Interviewer: The target is a protein adenylyltransferase from Methanobrevibacter.

Target sequence: MVFNIDDIKKRVIPIVIKYGINTFSLFGSYARGDANENSDLDFVMDKCDLKGLQYVSLVQDLEKEFNCHVDVISKGSSNKKIS

Starting nanobody, numbered sequentially: QVQLQESGGGLVQAGGSLRLTCALSERLSSDSVMGWFRQPPGKEREFVASLWWSSDRTHYTDSVKGRFTISRDNAENTLYLQMNSLKTEDTAVYYCAAAISTDSPNFLVEIYWGQGTQVTVSS

Predicted structure:
């Protein structure tokens, strides 16, 4: 199933507020407009203090909502880099 | 940008009740979701309750279920939190929040926060 962007917005709002995430954005194939029936839903969230089980719970809520694989990336979640 | 202002906090004895109010500076779209959060002393901010603006569908954290009621008044552009059977562990700064969809294809949701109102429950 290929989701409409407007529908994605409406369906993520109640999930995002539950976790107190300041901003939540689409990226990947859906953001580019070239998603197909096999595409993952890819999101990026503003830096936040989600930890371990909360992060897993967020991803599970999103996968249940859309019935597809979901990736969530946190901006600036780690400031330690290994060169 | 929408601005949120909480009021109605104060000191109350355990078993008592308080009603918090959140005034919104502008009307929300139908797909918006409002919420209440709280930050107990020395702890992280935590979710309390949410309300879908268009449908009045609600969700509560387990610790407040049956005691707290989130509601709204569209005419007054106002969100409420009725807190009954208050316990000392309900002591916190309570924050109003609005989750609003954006028009940008790359920004789905933004959350706006109020400044908070103190609730203190004494034994």
């Amino acid at each position: 199933m290929v989701f409409n962007i407007d529908d994605i917005k409406k369906r993520v709002i109640p999930i995002v507020i539950k976790y107190g995430i300041n901003t939540f954005s689409l990226f990947g194939s859906y953001a580019r407009g070239d998603a197909n029936e096999n595409s993952d839903l890819d999101f990026v969230m503003d830096k936040c203090d989600l930890k371990g089980l909360q992060y897993v719970s967020l991803v599970q809520d999103l996968e249940k909502e859309f019935n597809c694989h979901v990736d969530v990336i946190s901006k600036g979640s780690s400031n330690k880099k290994i060169s | 940008q929408v601005q949120l202002q909480e009021s109605g906090g104060g000191l109350v004895q355990a078993g008592g009740s308080l009603r918090l109010t959140c005034a919104l500076s502008e009307r929300l779209s139908s797909d918006s979701v409002m919420g209440w959060f709280r930050q107990p002393p020395g702890k992280e901010r935590e979710f309390v309750a949410s309300l879908w603006w268009s449908s009045d569908r609600t969700h509560y954290t387990d610790s407040v279920k049956g005691r707290f009621t989130i509601s709204r008044d569209n005419a007054e552009n106002t969100l409420y939190l009725q807190m009954n059977s208050l316990k000392t562990e309900d002591t916190a700064v309570y924050y109003c929040a609005a989750a609003i969809s954006t028009d940008s294809p790359n920004f789905l949701v933004e959350i706006y926060w109020g400044q908070g109102t103190q609730v203190t429950v004494s034994s």

Designer: All structures and binding effects here are predictions, not measurements.

Interviewer: What do the binder mutations H59D, L108D and V109H do?

Designer: His59 has no stable contact, while CDR3's Leu108 and Val109 cover hydrophobic target residues and hydrogen-bond to the backbone of target Phe24. The mutations are predicted to weaken binding greatly. No reliable pose emerges, probably because polar groups suit that surface poorly.

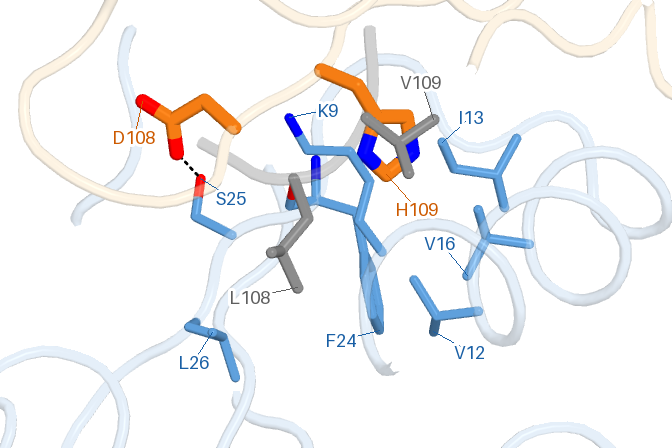
L108D and V109H (old side chains gray, new orange) beside target Val12, Ile13 and Phe24 (blue). These views use one predicted model apiece and draw its polar contacts as dashes; only those that persist from model to model count as bonds in the text.

Interviewer: And S32G with A97F?

Designer: CDR1's Ser32 lacks steady contact, and CDR3's Ala97 grazes target Ile17. This pair is predicted to impair binding severely, leaving the pose uncertain. Phenylalanine may not fit.

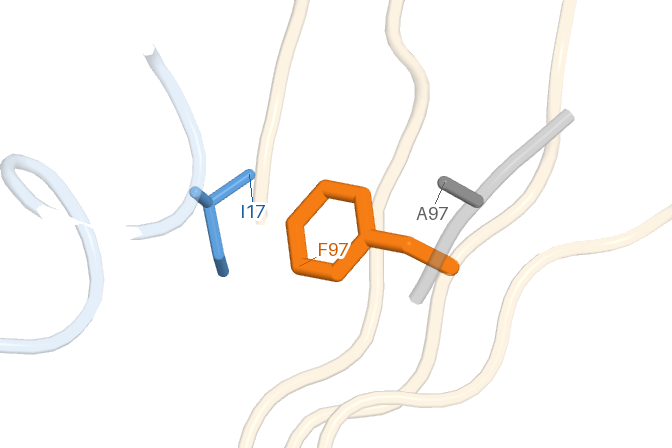
A97F beside target Ile17.

Interviewer: What about S101N, V109T and I111P in CDR3?

Designer: Ser101 meets target Lys9, Val109 target Ile13 and Val16, and Ile111 pairs backbones with target Asn22. Binding is predicted to weaken sharply, with no dependable pose. Proline lacks an amide hydrogen and could disrupt that pairing.

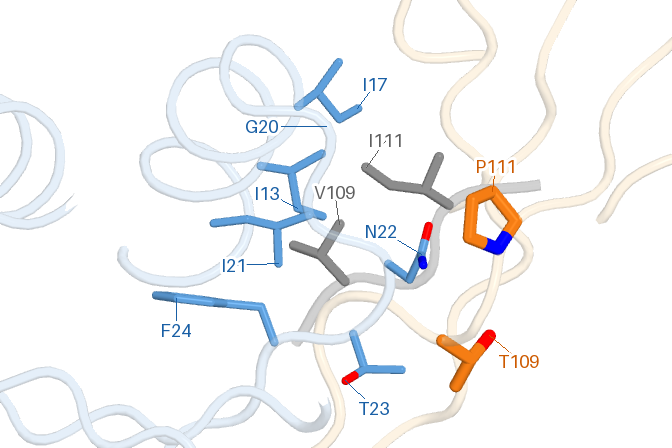
I111P and V109T near target Ile13, Asn22 and Phe24.

Interviewer: How do M34V and W52R fare?

Designer: CDR1's Met34 brushes target Ile17, and CDR2's Trp52 rests on target Pro14. The pair is predicted to strengthen binding and joins the running best. Val34 remains peripheral, while Arg52 hydrogen-bonds to the backbone of target Lys10, a plausible but unisolated source of the gain.

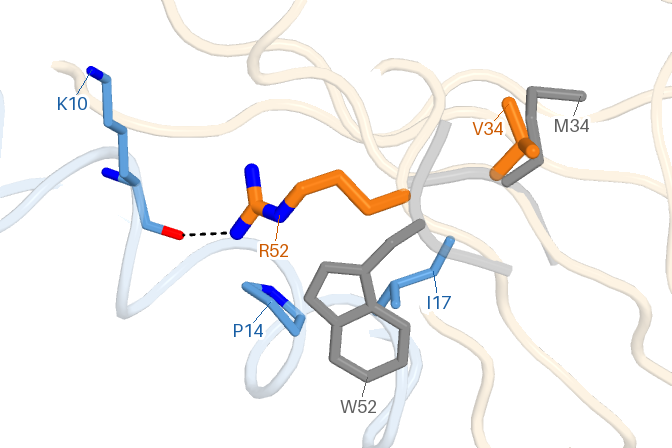
W52R and M34V with target Lys10, Pro14 and Ile17.

Interviewer: From there, P105G and V109T?

Designer: CDR3's Pro105 skims target Ile5 and Leu26, and Val109 covers target Ile13 and Val16. This round is predicted to impair binding. Thr109 keeps those partners, but Gly105 has none and binder Ile111 loses target Val16. A looser loop or a hydroxyl among hydrophobic groups may be responsible.

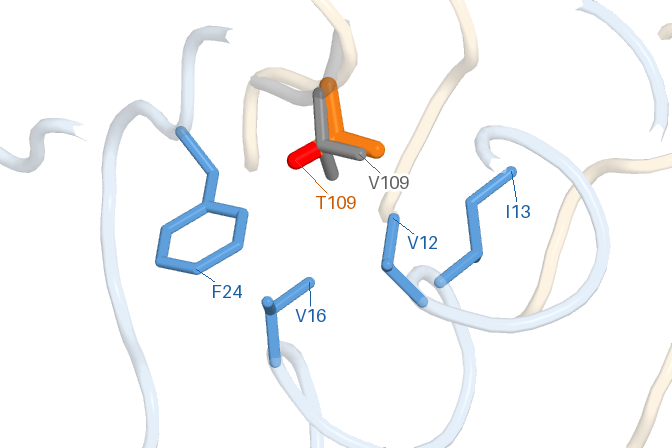
V109T beside target Ile13, Val16 and Phe24.

Interviewer: What of V33I and L108F?

Designer: CDR1's Val33 sits against target Ile13, Pro14 and Ile17, while Leu108 now only grazes target Phe24 and Ser25. The change is predicted to weaken binding greatly. The pose is unresolved, perhaps through crowding.

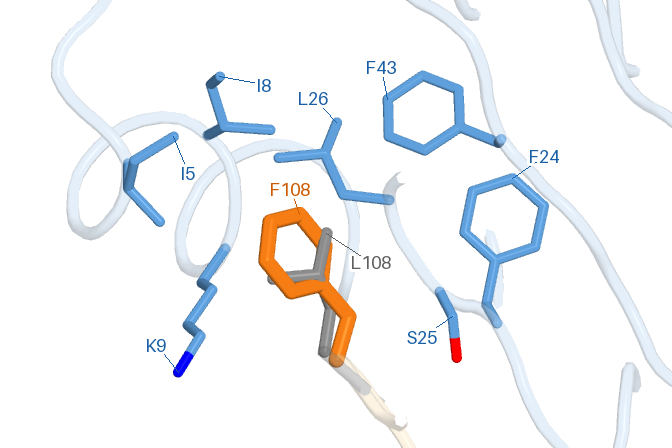
L108F near target Phe24, Ser25 and Leu26.

Interviewer: And S50E, T102V and I111S?

Designer: CDR2's Ser50 brushes target Ile17, CDR3's Thr102 brushes target Lys9, and Ile111 covers target Val16, Ile17, Gly20 and Ile21. Binding is predicted to weaken markedly. Ser111 keeps the backbone pairing and gains a hydrogen bond but loses that hydrophobic cover, probably a poor trade. Binder Arg52 also loses its hydrogen bond.

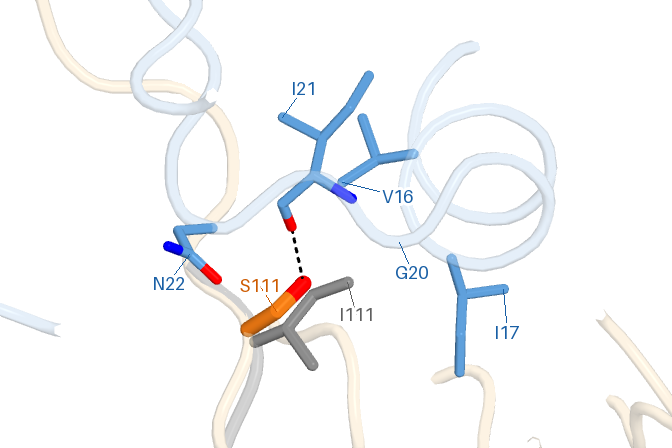
I111S with target Val16, Ile17, Ile21 and Asn22.

Interviewer: What happens with N106S and L108V?

Designer: In CDR3, Asn106 lies against target Ala31, and Leu108 skims target Phe24 and Ser25. This pair is predicted to improve binding and is carried forward. Val108 settles on target Ser25, while Ser106 makes only light contact. Smaller side chains may seat the loop better.

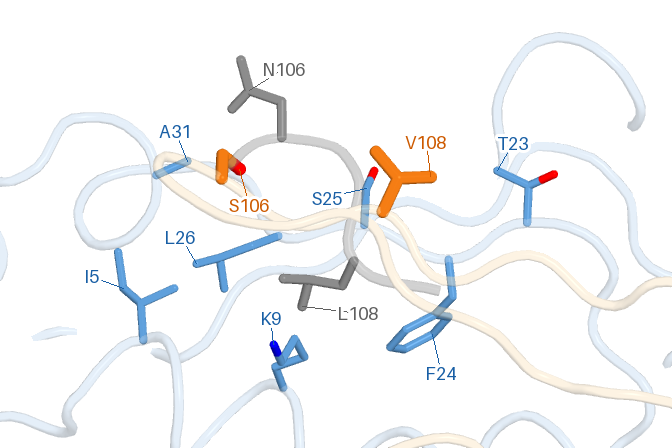
L108V and N106S near target Ser25, Leu26 and Ala31.

Interviewer: Then S101T and V108W?

Designer: Ser101 contacts target Lys9, and Val108 target Ser25. Replacing them is predicted to impair binding badly. Thr101 shifts to target Ile13, and Trp108 reaches target Ile5 and Ile8, which binder Phe107 loses. Tryptophan may displace its neighbor.

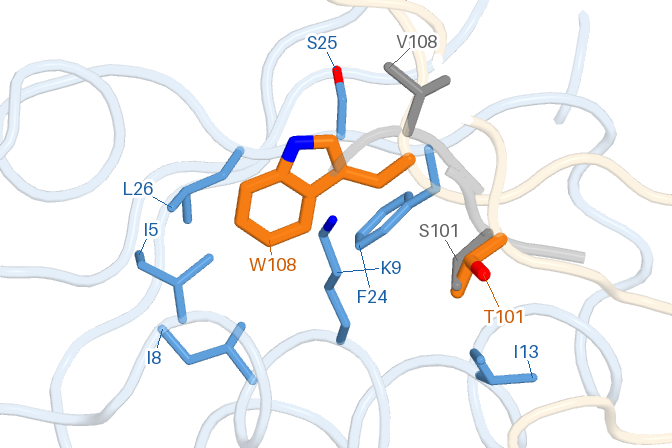
V108W and S101T with target Ile5, Ile8 and Ile13.

Interviewer: How about P105F, S106Y and F107E?

Designer: Pro105 and Ser106 touch the target lightly, but Phe107 nestles among target Ile5, Ile8, Lys9, Val12 and Leu26. The trio is predicted to weaken binding drastically, giving no trustworthy pose. Burying a charge there is a likely cost.

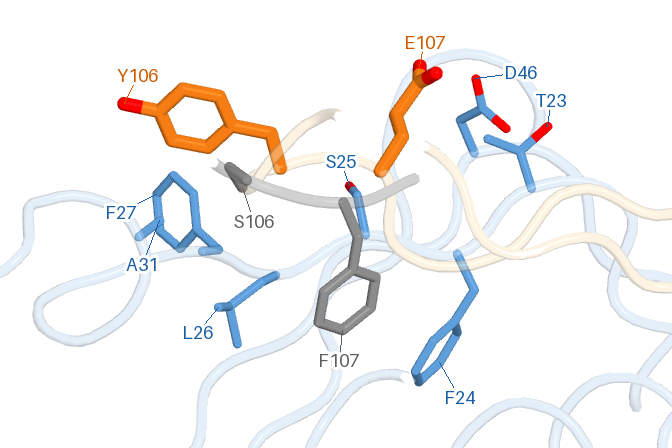
F107E and S106Y, overlaid on the earlier pose, near target Leu26 and Ala31.

Interviewer: And G35E, D103S and F107Y?

Designer: CDR1's Gly35 grazes target Ile17, CDR3's Asp103 grazes target Lys9, and Phe107 occupies that same patch. This round is predicted to impair binding severely. With the pose uncertain, I can only suspect crowding at 35 or the added hydroxyl at 107.

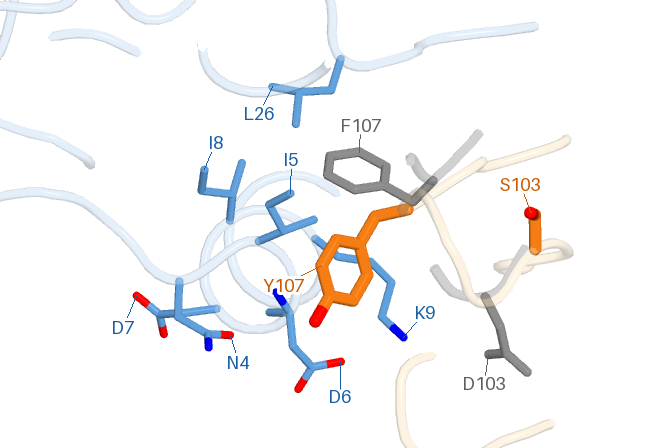
F107Y and D103S, overlaid on the earlier pose, near target Ile5, Ile8 and Lys9.

Interviewer: What do H59T, T102S and V109Y do?

Designer: His59 lacks steady contact, Thr102 skims target Lys9, and Val109 covers target Ile13 and Val16. Binding is predicted to weaken greatly. Tyr109 extends to target Ile21, but target Lys9 loses its salt bridge to binder Asp31 and its packing with Ser101. The ring may shift the binder.

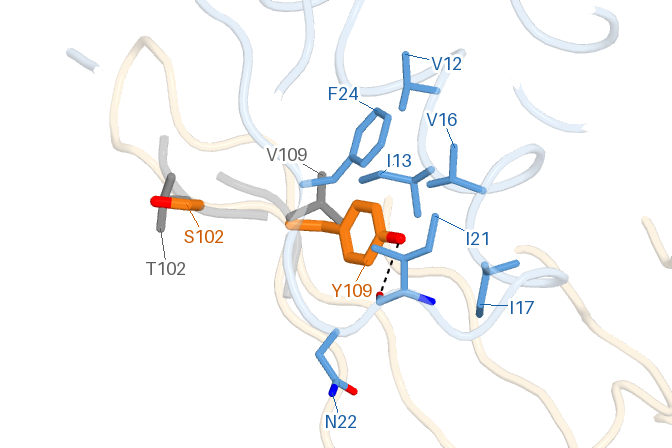
V109Y and T102S, with target Ile13, Val16 and Ile21.

Interviewer: What about S106P with I111Y?

Designer: Ser106 brushes target Leu26 and Ala31, and Ile111 covers the patch around target Gly20. The pair is predicted to impair binding heavily. Pro106 gains packing, but Tyr111 and binder Phe37 lose target Gly20, and binder Glu44 loses its salt bridge to target Lys51. Tyrosine may push the framework away.

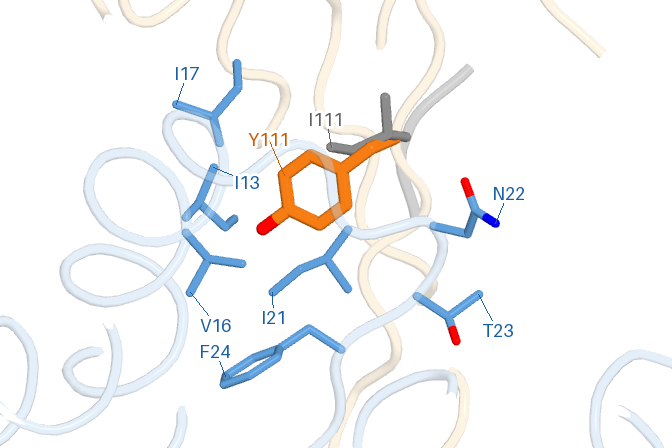
I111Y beside target Val16, Ile17 and Ile21.

Interviewer: And G35R with V109P?

Designer: Gly35 lies near target Ile17, and Val109 pairs backbones with target Phe24. Binding is predicted to weaken sharply, without a reliable pose. Proline probably breaks the pairing, and arginine may lack room.

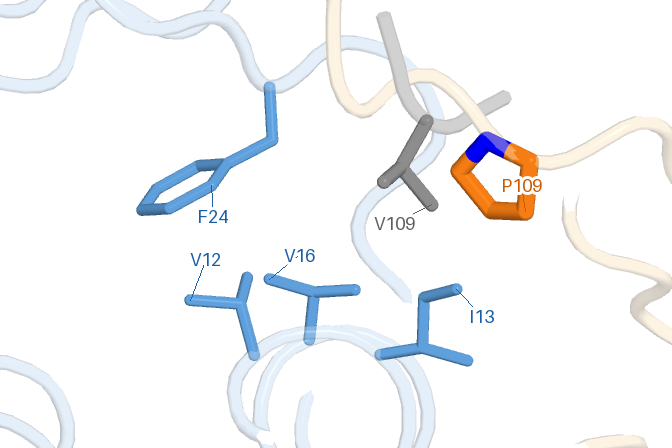
V109P near target Ile13, Val16 and Phe24.

Interviewer: How do S50R, D103R and S106I fare?

Designer: The original residues lightly touch the target: Ser50 at Ile17, Asp103 at Lys9, and Ser106 at Leu26 and Ala31. The set is predicted to impair binding greatly. Arg50 and Ile106 gain packing while Arg103 loses touch, so the contacts hardly explain it. Target lysines might repel the arginines.

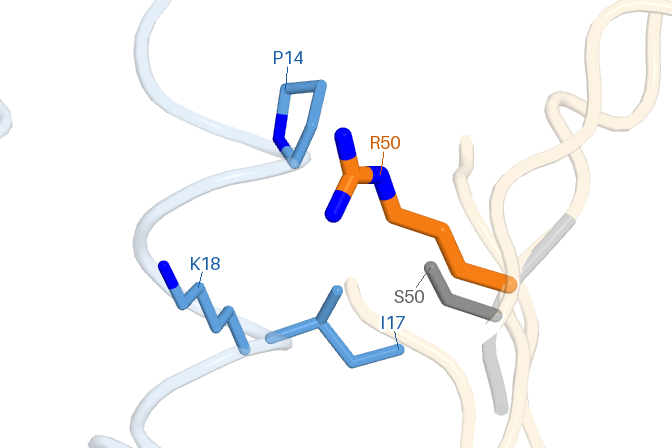
S50R with target Pro14, Ile17 and Lys18.

Interviewer: What of L28V, V33A and V109I?

Designer: CDR1's Leu28 has no stable contact, Val33 meets target Ile13, Pro14 and Ile17, and Val109 target Ile13 and Val16. This combination is predicted to strengthen binding and becomes the running best. Ala33 keeps only target Ile17, while Ile109 retains its partners and may fill the space better, though no mutation is isolated.

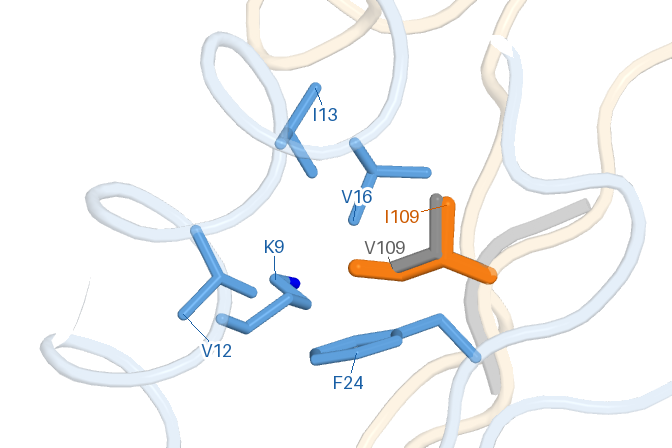
V109I beside target Ile13, Val16 and Phe24.

Interviewer: And D31Y, V108I and I111L?

Designer: CDR1's Asp31 forms a salt bridge with target Lys9, Val108 meets target Ser25, and Ile111 covers target Val16 and nearby residues. The round is predicted to weaken binding. Tyr31 cannot keep the bridge, Ile108 touches only lightly, and Leu111 loses target Val16. Binder Glu44's bridge also disappears, and any of these losses could matter.

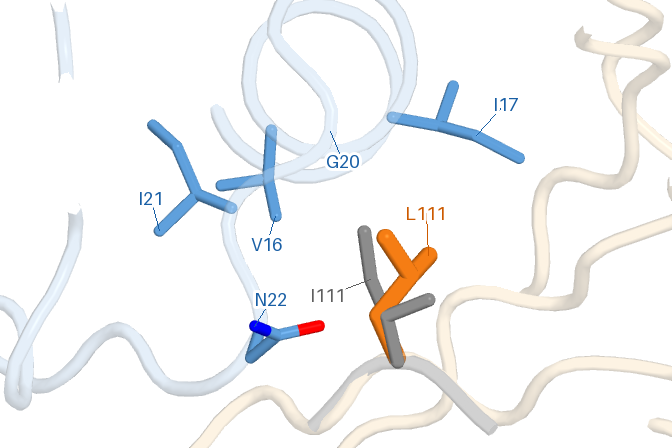
I111L near target Val16, Ile17 and Asn22.

Interviewer: Which design is best overall?

Designer: The one carrying L28V, V33A, M34V, W52R, N106S, L108V and V109I, a set predicted to improve binding greatly over the start.

Its sequence: QVQLQESGGGLVQAGGSLRLTCALSERVSSDSAVGWFRQPPGKEREFVASLRWSSDRTHYTDSVKGRFTISRDNAENTLYLQMNSLKTEDTAVYYCAAAISTDSPSFVIEIYWGQGTQVTVSS

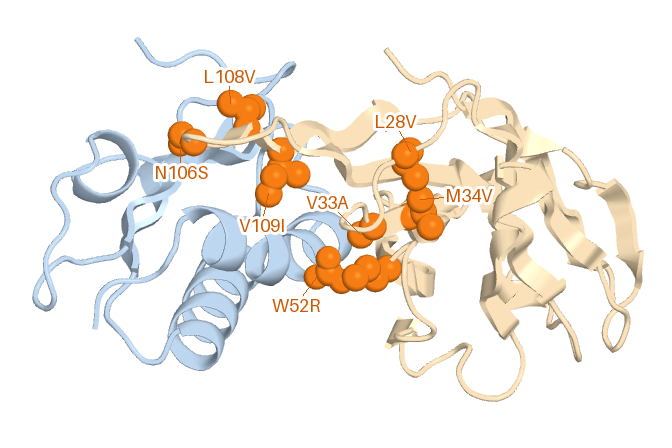
The final complex, target pale blue and binder pale orange, with mutated side chains as orange spheres.

Interviewer: What does this target want from a binder?

Designer: The predictions favor a hydrophobic CDR3: phenylalanine at 107 against target Ile5, Ile8, Val12 and Leu26, a compact valine at 108, and isoleucines at 109 and 111, which cover the helix around target Val16 while pairing backbones with target Phe24 and Asn22. Small binder residues at 33, 35, 50, 97 and 99 suit the space around target Ile17, and framework Phe37, Phe47 and Trp113 add aromatic packing.

They also favor binder Asp31 and Glu44 opposite target Lys9 and Lys51, and Arg52 at the backbone of target Lys10. They disfavor proline or polar side chains at 109 and 111, aromatic rings at 108, 109 and 111, and added polarity at 107. Because mutations always come in groups, each preference remains an inference.